# Fitting a minibinder to a bacterial penicillin-binding C-terminal domain

Target sequence: MLSGIRDGAVIKRLPGEARVMLPLQTSGGEGRRWWFINGEPLEAAGARTTLMLDKPGEWQLVVMDEAGQTAAASFTLQ

Starting binder: QNAFRNSAMPAESVFRILRGVKRATRRRIRRLERRLEREGTPEVAQALAGARAFYRGLQRALRRFRPLVAEERRAAGA

Predicted structure:
Amino acid sequence: MLSGIRDGAVIKRLPGEARVMLPLQTSGGEGRRWWFINGEPLEAAGARTTLMLDKPGEWQLVVMDEAGQTAAASFTLQ
Amino acid sequence: QNAFRNSAMPAESVFRILRGVKRATRRRIRRLERRLEREGTPEVAQALAGARAFYRGLQRALRRFRPLVAEERRAAGA
């Protein structure tokens, strides 16, 4: 299970802030985790990661474990 | 099996992302194999092992998603 973000969430930045740090974690699953942001794999792997959000708009998150189990969420940064 | 998947993104969208990453990873594996032949450093060997594990995870995920895509298409056609 993916925690730290809900599908359809809208994240609003404070005025003057260029980026938001989003802590993410998984519960359940097997072995290593691989994280994908907007279709691009992240180099860091693990059950937890912190995503830096620095561009407004829609973000797509996918996480996969060693068994091929996946979780996904779409959210918006404003 | 853990209910790892998020239902908000269409299964076909996740499938297409993972398939594209799998193709790119296979190309990366081939480049690493050639580099290992030229310079068999521990760093290259470790990178190759990681890429292969990732590729196997992608294969498993795509196998899990294939029937979900079919079910999704059937439901949309009903």
């Amino acid at each position: 299970m993916l925690s730290g973000i809900r599908d359809g969430a809208v994240i609003k930045r404070l005025p003057g802030e260029a980026r938001v740090m989003l802590p993410l974690q998984t519960s359940g699953g097997e072995g290593r985790r691989w994280w994908f942001i907007n279709g691009e794999p992240l180099e860091a792997a693990g059950a937890r990661t912190t995503l830096m959000l620095d561009k407004p708009g829609e973000w797509q998150l996918v996480v996969m474990d060693e068994a091929g189990q996946t979780a996904a969420a779409s959210f918006t940064l404003q | 099996q853990n209910a790892f998947r998020n239902s908000a993104m269409p299964a076909e969208s996740v499938f297409r992302i993972l398939r594209g990453v799998k193709r790119a990873t296979r190309r990366r594996i081939r480049r690493l194999e050639r580099r290992l032949e030229r310079e068999g450093t521990p760093e290259v060997a470790q990178a190759l092992a990681g890429a292969r594990a990732f590729y196997r995870g992608l294969q498993r995920a795509l196998r899990r998603f294939r029937p979900l895509v079919a079910e999704e298409r059937r439901a949309a056609g009903a």

The target comes from a bacterial penicillin-binding C-terminal domain-containing protein. Its site is a set of strands carrying Trp34, Phe36, Val62 and Met64, bordered by loops. The 78-residue binder meets it with two helices and a loop near its own N-terminus.

All structures and outcomes here are computed predictions, plausible but untested by experiment. Each candidate is ranked against the template, the best design so far, and its edits carry forward only if it becomes the new template.

## The second helix and the N-terminal loop

Ala61, on the binder's second helix, rests against the target's Met64 and Gly68. Does leucine in place of Ala61 weaken predicted binding? Yes, severely. The binder no longer has a reliable position on the target, which suggests that a space suited to a methyl group cannot take a branched side chain.

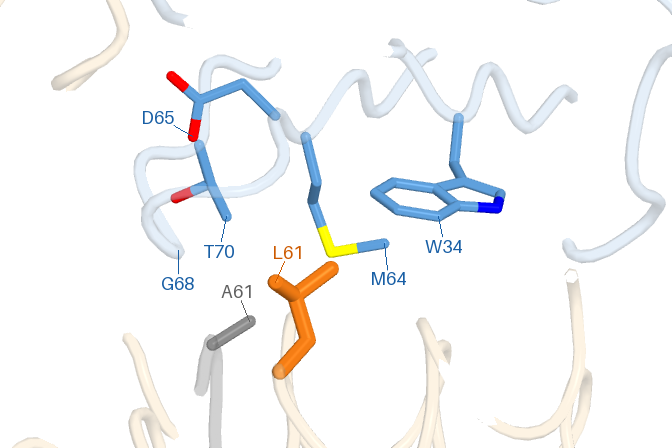
Leucine (orange) in place of Ala61 (gray), with target residues in blue, including Met64 and Gly68. These views use one predicted model apiece and draw its polar contacts as dashes; a bond that most other predictions lack is treated as absent in the text.

Asn6, in the binder's loop, only grazes the target's Asp7 and Thr70. With phenylalanine in place of Asn6, should we expect the binder to improve? No, expect a decline. No clear bound arrangement emerges, perhaps because an aromatic ring is poorly matched to these polar neighbours.

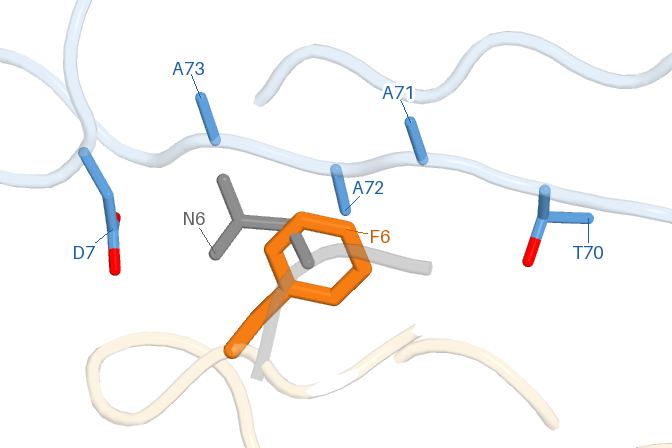
Phenylalanine in place of Asn6, near the target's Asp7, Thr70 and Ala72.

Would we regret ordering tryptophan in place of Asn6, at that same light contact? Probably; predicted binding gets worse. The binder's placement is again uncertain, so a large ring seems a poor way to build on this contact.

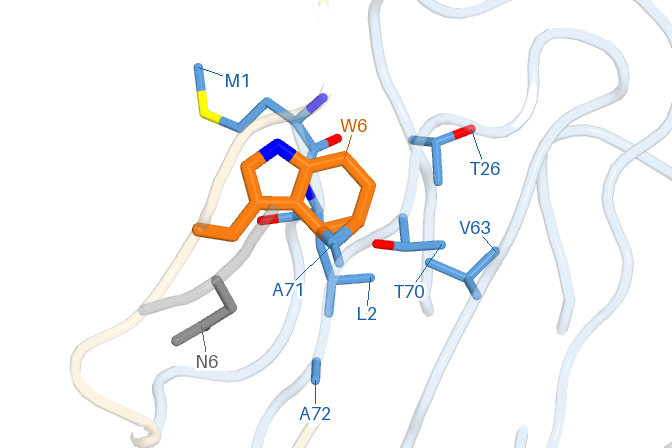
Tryptophan in place of Asn6, near the target's Thr26, Val63 and Thr70.

The binder's Gln1 has no lasting contact, while its Ala8 leans on the target's Asp7. Do serine in place of Gln1 and glycine in place of Ala8 leave modelled binding intact? Yes, and they improve it, so both enter the template. Gly8 just brushes the target's Asp7 and Ala72, and the binder's Ile17 gains contact with target Gln60 and Val62. A more flexible loop may let the first helix settle differently, though neither edit can be credited alone.

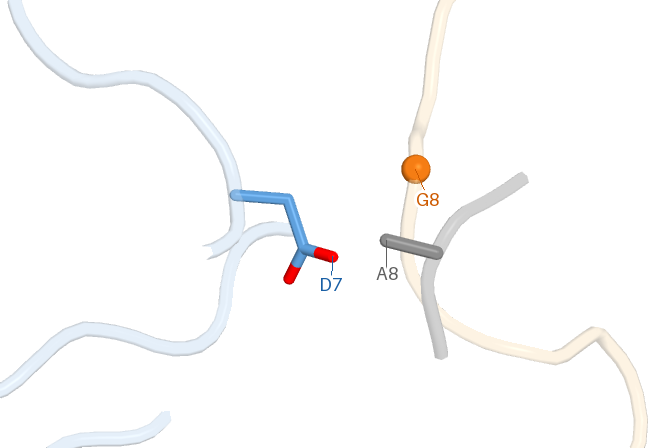
Glycine in place of Ala8, beside the target's Asp7.

The binder's Phe4 now lies across a broad target patch that includes Thr26, Val63, Gln69 and Thr70. Is predicted binding tighter or looser with tyrosine in place of Phe4? Neither, really, and the template stays. Tyrosine sits against the target's Met1 instead, and binder Phe54 loses target Pro41. That the ring moves at no clear cost hints that its original contacts matter little.

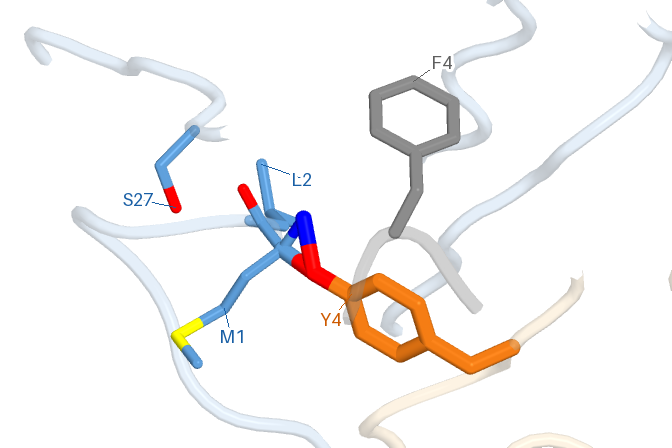
Tyrosine in place of Phe4, near the target's Met1, Leu2 and Ser27, with the old binder overlaid on the new pose.

## Across the target's strands

The binder's Ile17 touches target Gln60 and Val62, while its Arg64 hydrogen-bonds to the backbone of target Ala67 and rests on Gly68. Do leucine in place of Ile17 and valine in place of Arg64 weaken computed binding? Yes, greatly. No dependable complex is predicted. Valine cannot make arginine's side-chain hydrogen bond, and leucine branches differently from isoleucine, so either edit could be responsible.

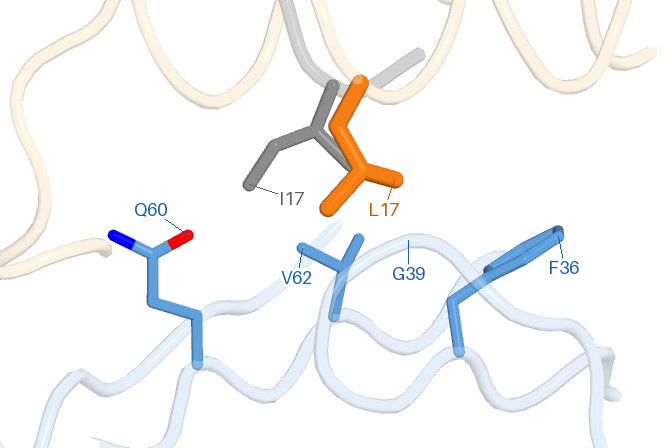
Leucine in place of Ile17, near the target's Phe36, Gln60 and Val62.

From the binder's loop, Met9 stretches over the target's Gln60, Ala72, Ala73 and Ser74. If we introduce asparagine in place of Met9, should we expect improvement? No, expect a steep decline. The binder has no well-defined seat, probably because a short polar side chain cannot reproduce methionine's long, pliable packing surface.

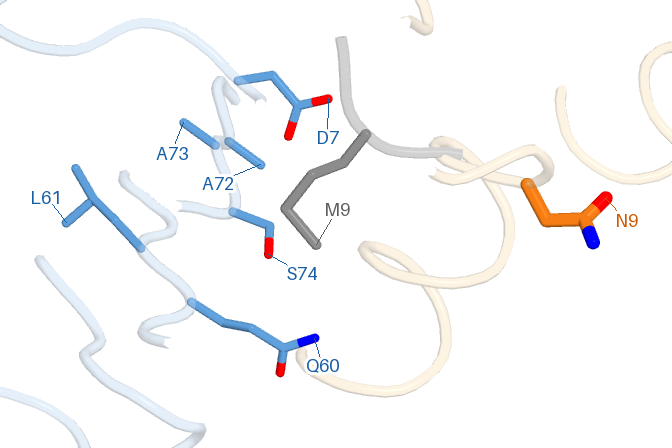
Asparagine in place of Met9, overlaid on the earlier pose near the target's Gln60, Ala72 and Ser74.

The binder's Leu58 nestles against the target's Phe36 and Met64. Is tyrosine in place of Leu58 an order we would regret? Probably; binding is predicted to worsen. Tyrosine keeps both partners, while binder Phe4 loses target Val63. These contacts do not readily explain the decline, though a rigid ring with a hydroxyl may suit this oily patch less well.

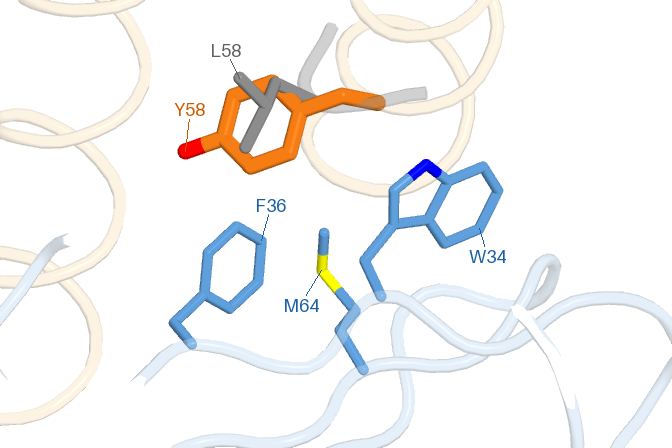
Tyrosine in place of Leu58, near the target's Phe36 and Met64, with the old binder overlaid on the new pose.

Does phenylalanine in place of Ile17, the binder residue lying on target Gln60 and Val62, leave predicted binding intact? No, it badly impairs it. The binder cannot be placed with any certainty. The ring may be too bulky for the gap between the first helix and the strands.

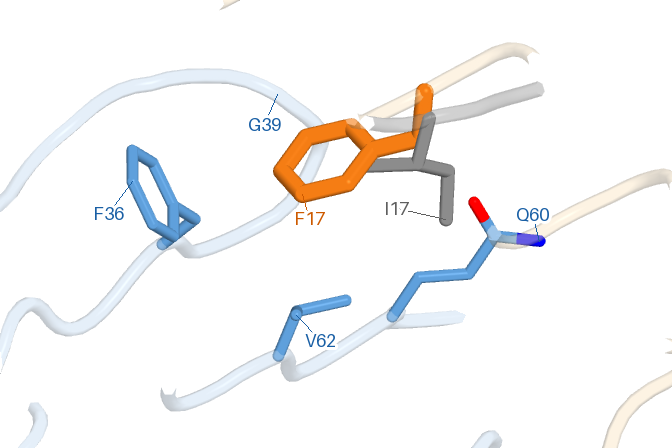
Phenylalanine in place of Ile17, near the target's Phe36, Gln60 and Val62.

## The N-terminal loop and the rim of the site

The binder's Ser7 hydrogen-bonds to the backbone of target Ala72. Should we expect tighter or looser binding with glutamate in place of Ser7? Looser. Glutamate lies against the target's Met1, and the loop rearranges, with binder Ala3 and Asn6 forming hydrogen bonds to target Gln69 and Ala72, respectively. Meanwhile the binder's Met9, Ile17 and Phe54 all lose some packing, which the new bonds apparently fail to repay.

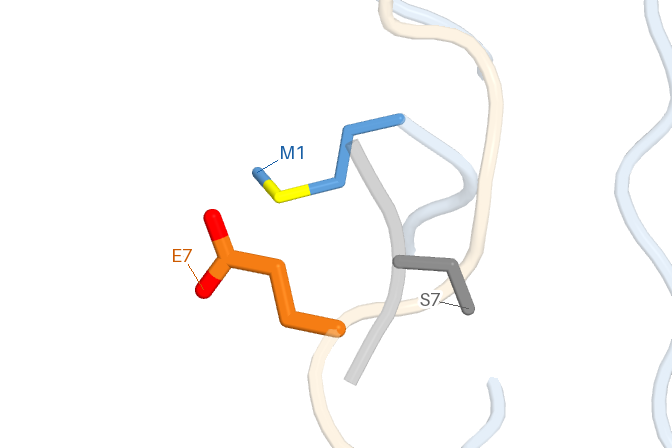
Glutamate in place of Ser7, beside the target's Met1, with the old binder overlaid on the new pose.

The binder's Phe4 still covers the patch around target Thr26, Val63 and Thr70. Does serine in place of Phe4 weaken predicted binding? No, it strengthens it, and this candidate becomes the template. Serine makes no steady contact, but the backbone of binder Gly8 now hydrogen-bonds to target Asp7, and binder Ile17 and Val21 reach target Gly39 and Pro41. Ser7 gives up its hydrogen bond, and Ile17 its former partners. Removing the ring may free the binder to sit more comfortably overall.

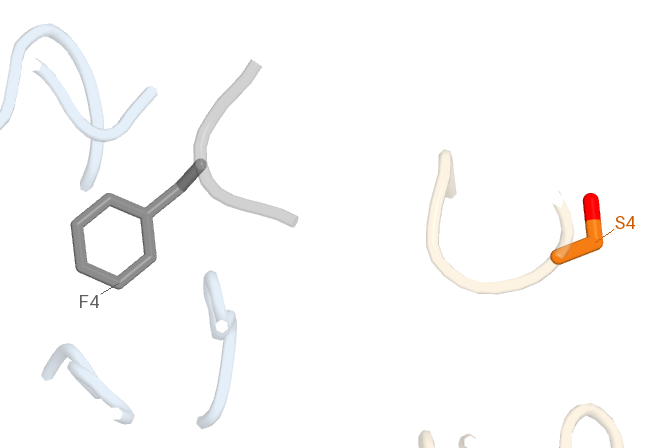
Serine in place of Phe4, with the old binder overlaid on the new pose and no target residue close enough to draw.

Gly50, on the binder's second helix, scarcely reaches the target's Arg32. With aspartate in place of Gly50, should we expect a better binder? Yes, improvement is expected, and the edit joins the template. Aspartate forms a salt bridge with that arginine, and this pairing of opposite charges is the likely source of the gain.

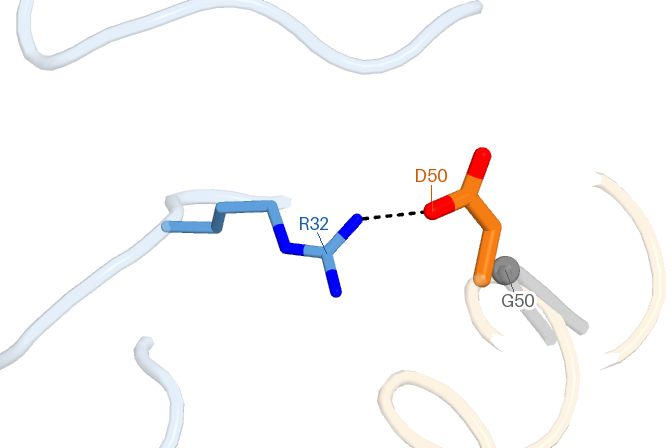
Aspartate in place of Gly50, beside the target's Arg32.

The binder's Arg64 hydrogen-bonds to the backbone of target Ala67 and lies along Gly68 and Gln69. Would we regret ordering proline in place of Arg64? Very probably; modelled binding gets much worse. Proline holds no steady contact, binder Phe65 loses target Thr70, and binder Met9 loses target Val62. Besides removing the hydrogen bond, proline likely distorts the helix.

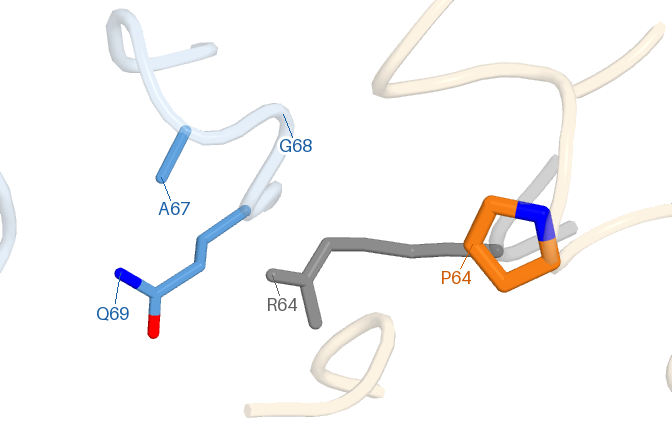
Proline in place of Arg64, near the target's Ala67, Gly68 and Gln69.

## Packing against the strand surface

The binder's Asn6 skims target Asp7, while its Met9 spans target Gln60, Val62 and Ala72 through Ser74. Do tryptophan in place of Asn6 and asparagine in place of Met9 leave computed binding intact? No, they impair it severely. No convincing bound position remains, in keeping with the harm each edit does alone in an earlier template.

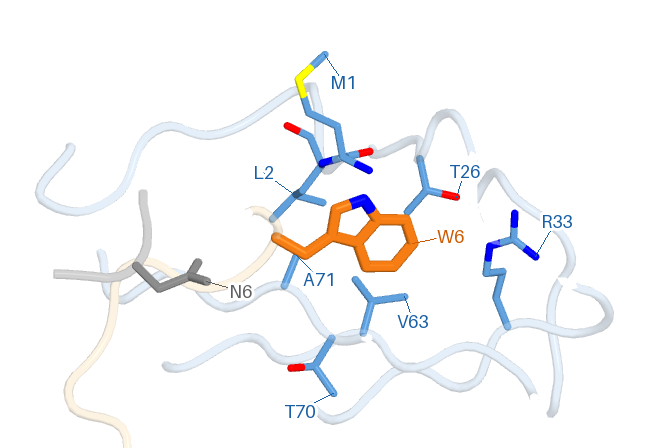
Tryptophan in place of Asn6, overlaid on the earlier pose near the target's Thr26, Val63 and Thr70.

The binder's Met9 covers that same stretch, and its Leu58 meets target Phe36 and Met64. Is predicted binding tighter or looser with glutamine in place of Met9 and glutamate in place of Leu58? Far looser. Glutamine keeps some packing and hydrogen-bonds to target Ser74 and the Ala73 backbone, and binder Ser13 bonds to target Gln60. Glutamate keeps the target's Met64 but loses Phe36. Burying polar groups, especially a charge, probably costs more than the bonds return, though the edits' effects cannot be separated.

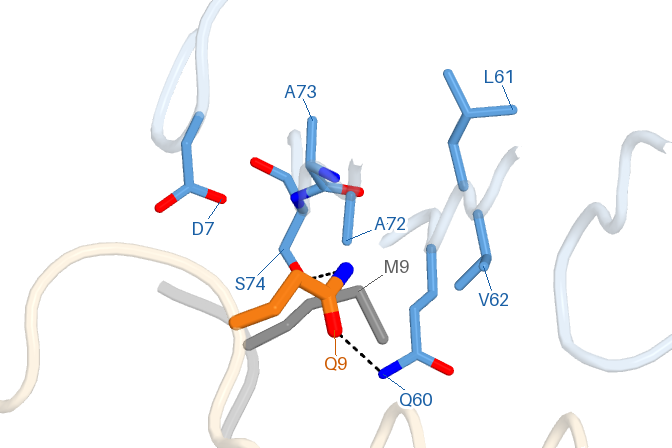
Glutamine in place of Met9, near the target's Gln60, Ala73 and Ser74.

The binder's Phe54 presses on the target's Trp34, Phe36 and Met64. Does methionine in place of Phe54 weaken modelled binding? No, it strengthens it, giving a new template. Methionine keeps both aromatic partners and trades target Met64 for Pro41. Binder Ile17 returns to target Gln60 and Val62, binder Val21 shifts to target Gly39, and binder Met9 loses target Val62. A flexible nonpolar chain may follow this surface better than a rigid ring.

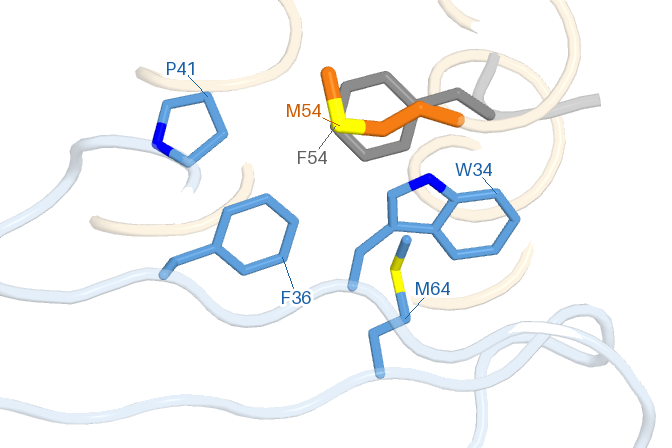
Methionine in place of Phe54, among the target's Trp34, Phe36, Pro41 and Met64.

The binder's Met9 lies on target Gln60 and Ala72 through Ser74, and its Ala61 on target Met64 and Gly68. If we introduce serine in place of Met9 and leucine in place of Ala61, should we expect improvement? No, expect a large decline. The complex has no trustworthy arrangement. Leucine alone is very harmful in the starting binder, and serine may add to the damage by removing packing.

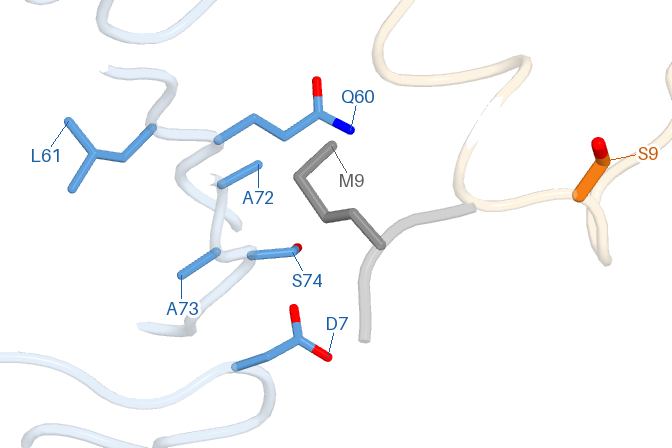
Serine in place of Met9, overlaid on the earlier pose near the target's Gln60, Ala72 and Ser74.

With Met54 now a helical turn away, the binder's Leu58 still contacts target Phe36 and Met64. Would we regret ordering tyrosine in place of Leu58 in this setting? Very probably; predicted binding gets far worse. Tyrosine again keeps both partners, so the contacts leave the loss unexplained, although its shape or polarity may be at fault.

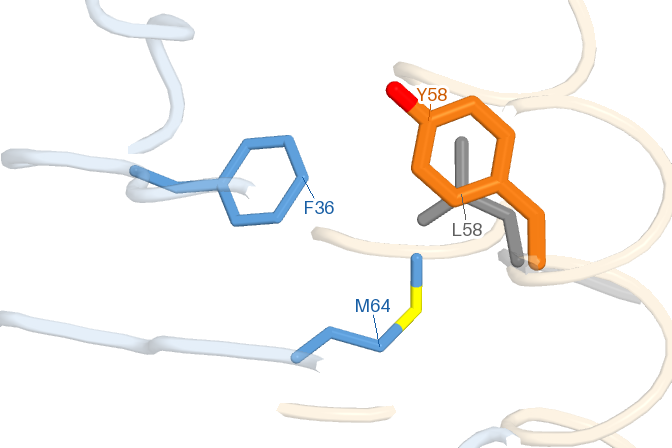
Tyrosine in place of Leu58, beside the target's Phe36 and Met64.

## The whole interface

The best-ranked design carries serine at positions 1 and 4, glycine at 8, aspartate at 50 and methionine at 54. It is predicted to bind far better than the starting binder, with a well-defined interface.

Its sequence is: SNASRNSGMPAESVFRILRGVKRATRRRIRRLERRLEREGTPEVAQALADARAMYRGLQRALRRFRPLVAEERRAAGA

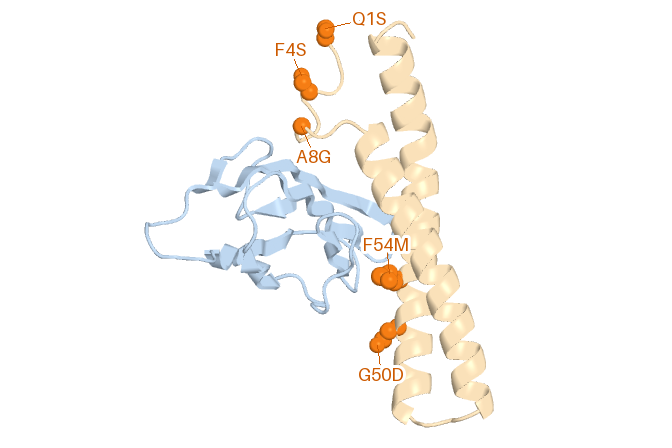
The final complex, with the target pale blue, the binder pale orange and side chains that differ from the start as orange spheres.

The predictions favor a nonpolar core of well-fitted, nonaromatic side chains. The binder's Leu18, Val21, Ala53, Met54 and Leu58 cover the target's Trp34, Phe36 and Met64, while its Val14 and Ile17 cover target Val62. The binder's loop does best with the long, nonpolar Met9 against target Gln60 and Ala72 through Ser74, and its position 61 with a small side chain such as alanine.

At the rim, the predictions favor polar residues with specific partners: binder Asp50 pairs with target Arg32, and binder Arg60 and Arg64 hydrogen-bond to the backbone of target Glu66 and Ala67. Beside them, binder Phe65 rests on target Thr70. At binder position 4, a small serine fares better than a ring despite making no steady contact.

On the binder, the predictions argue against aromatic rings at 6, 17 and 58, added bulk at 61, glutamate at 7 and proline at 64. They also discourage trading the nonpolar packing at 9 and 58 for polar side chains, even when new hydrogen bonds come with the trade.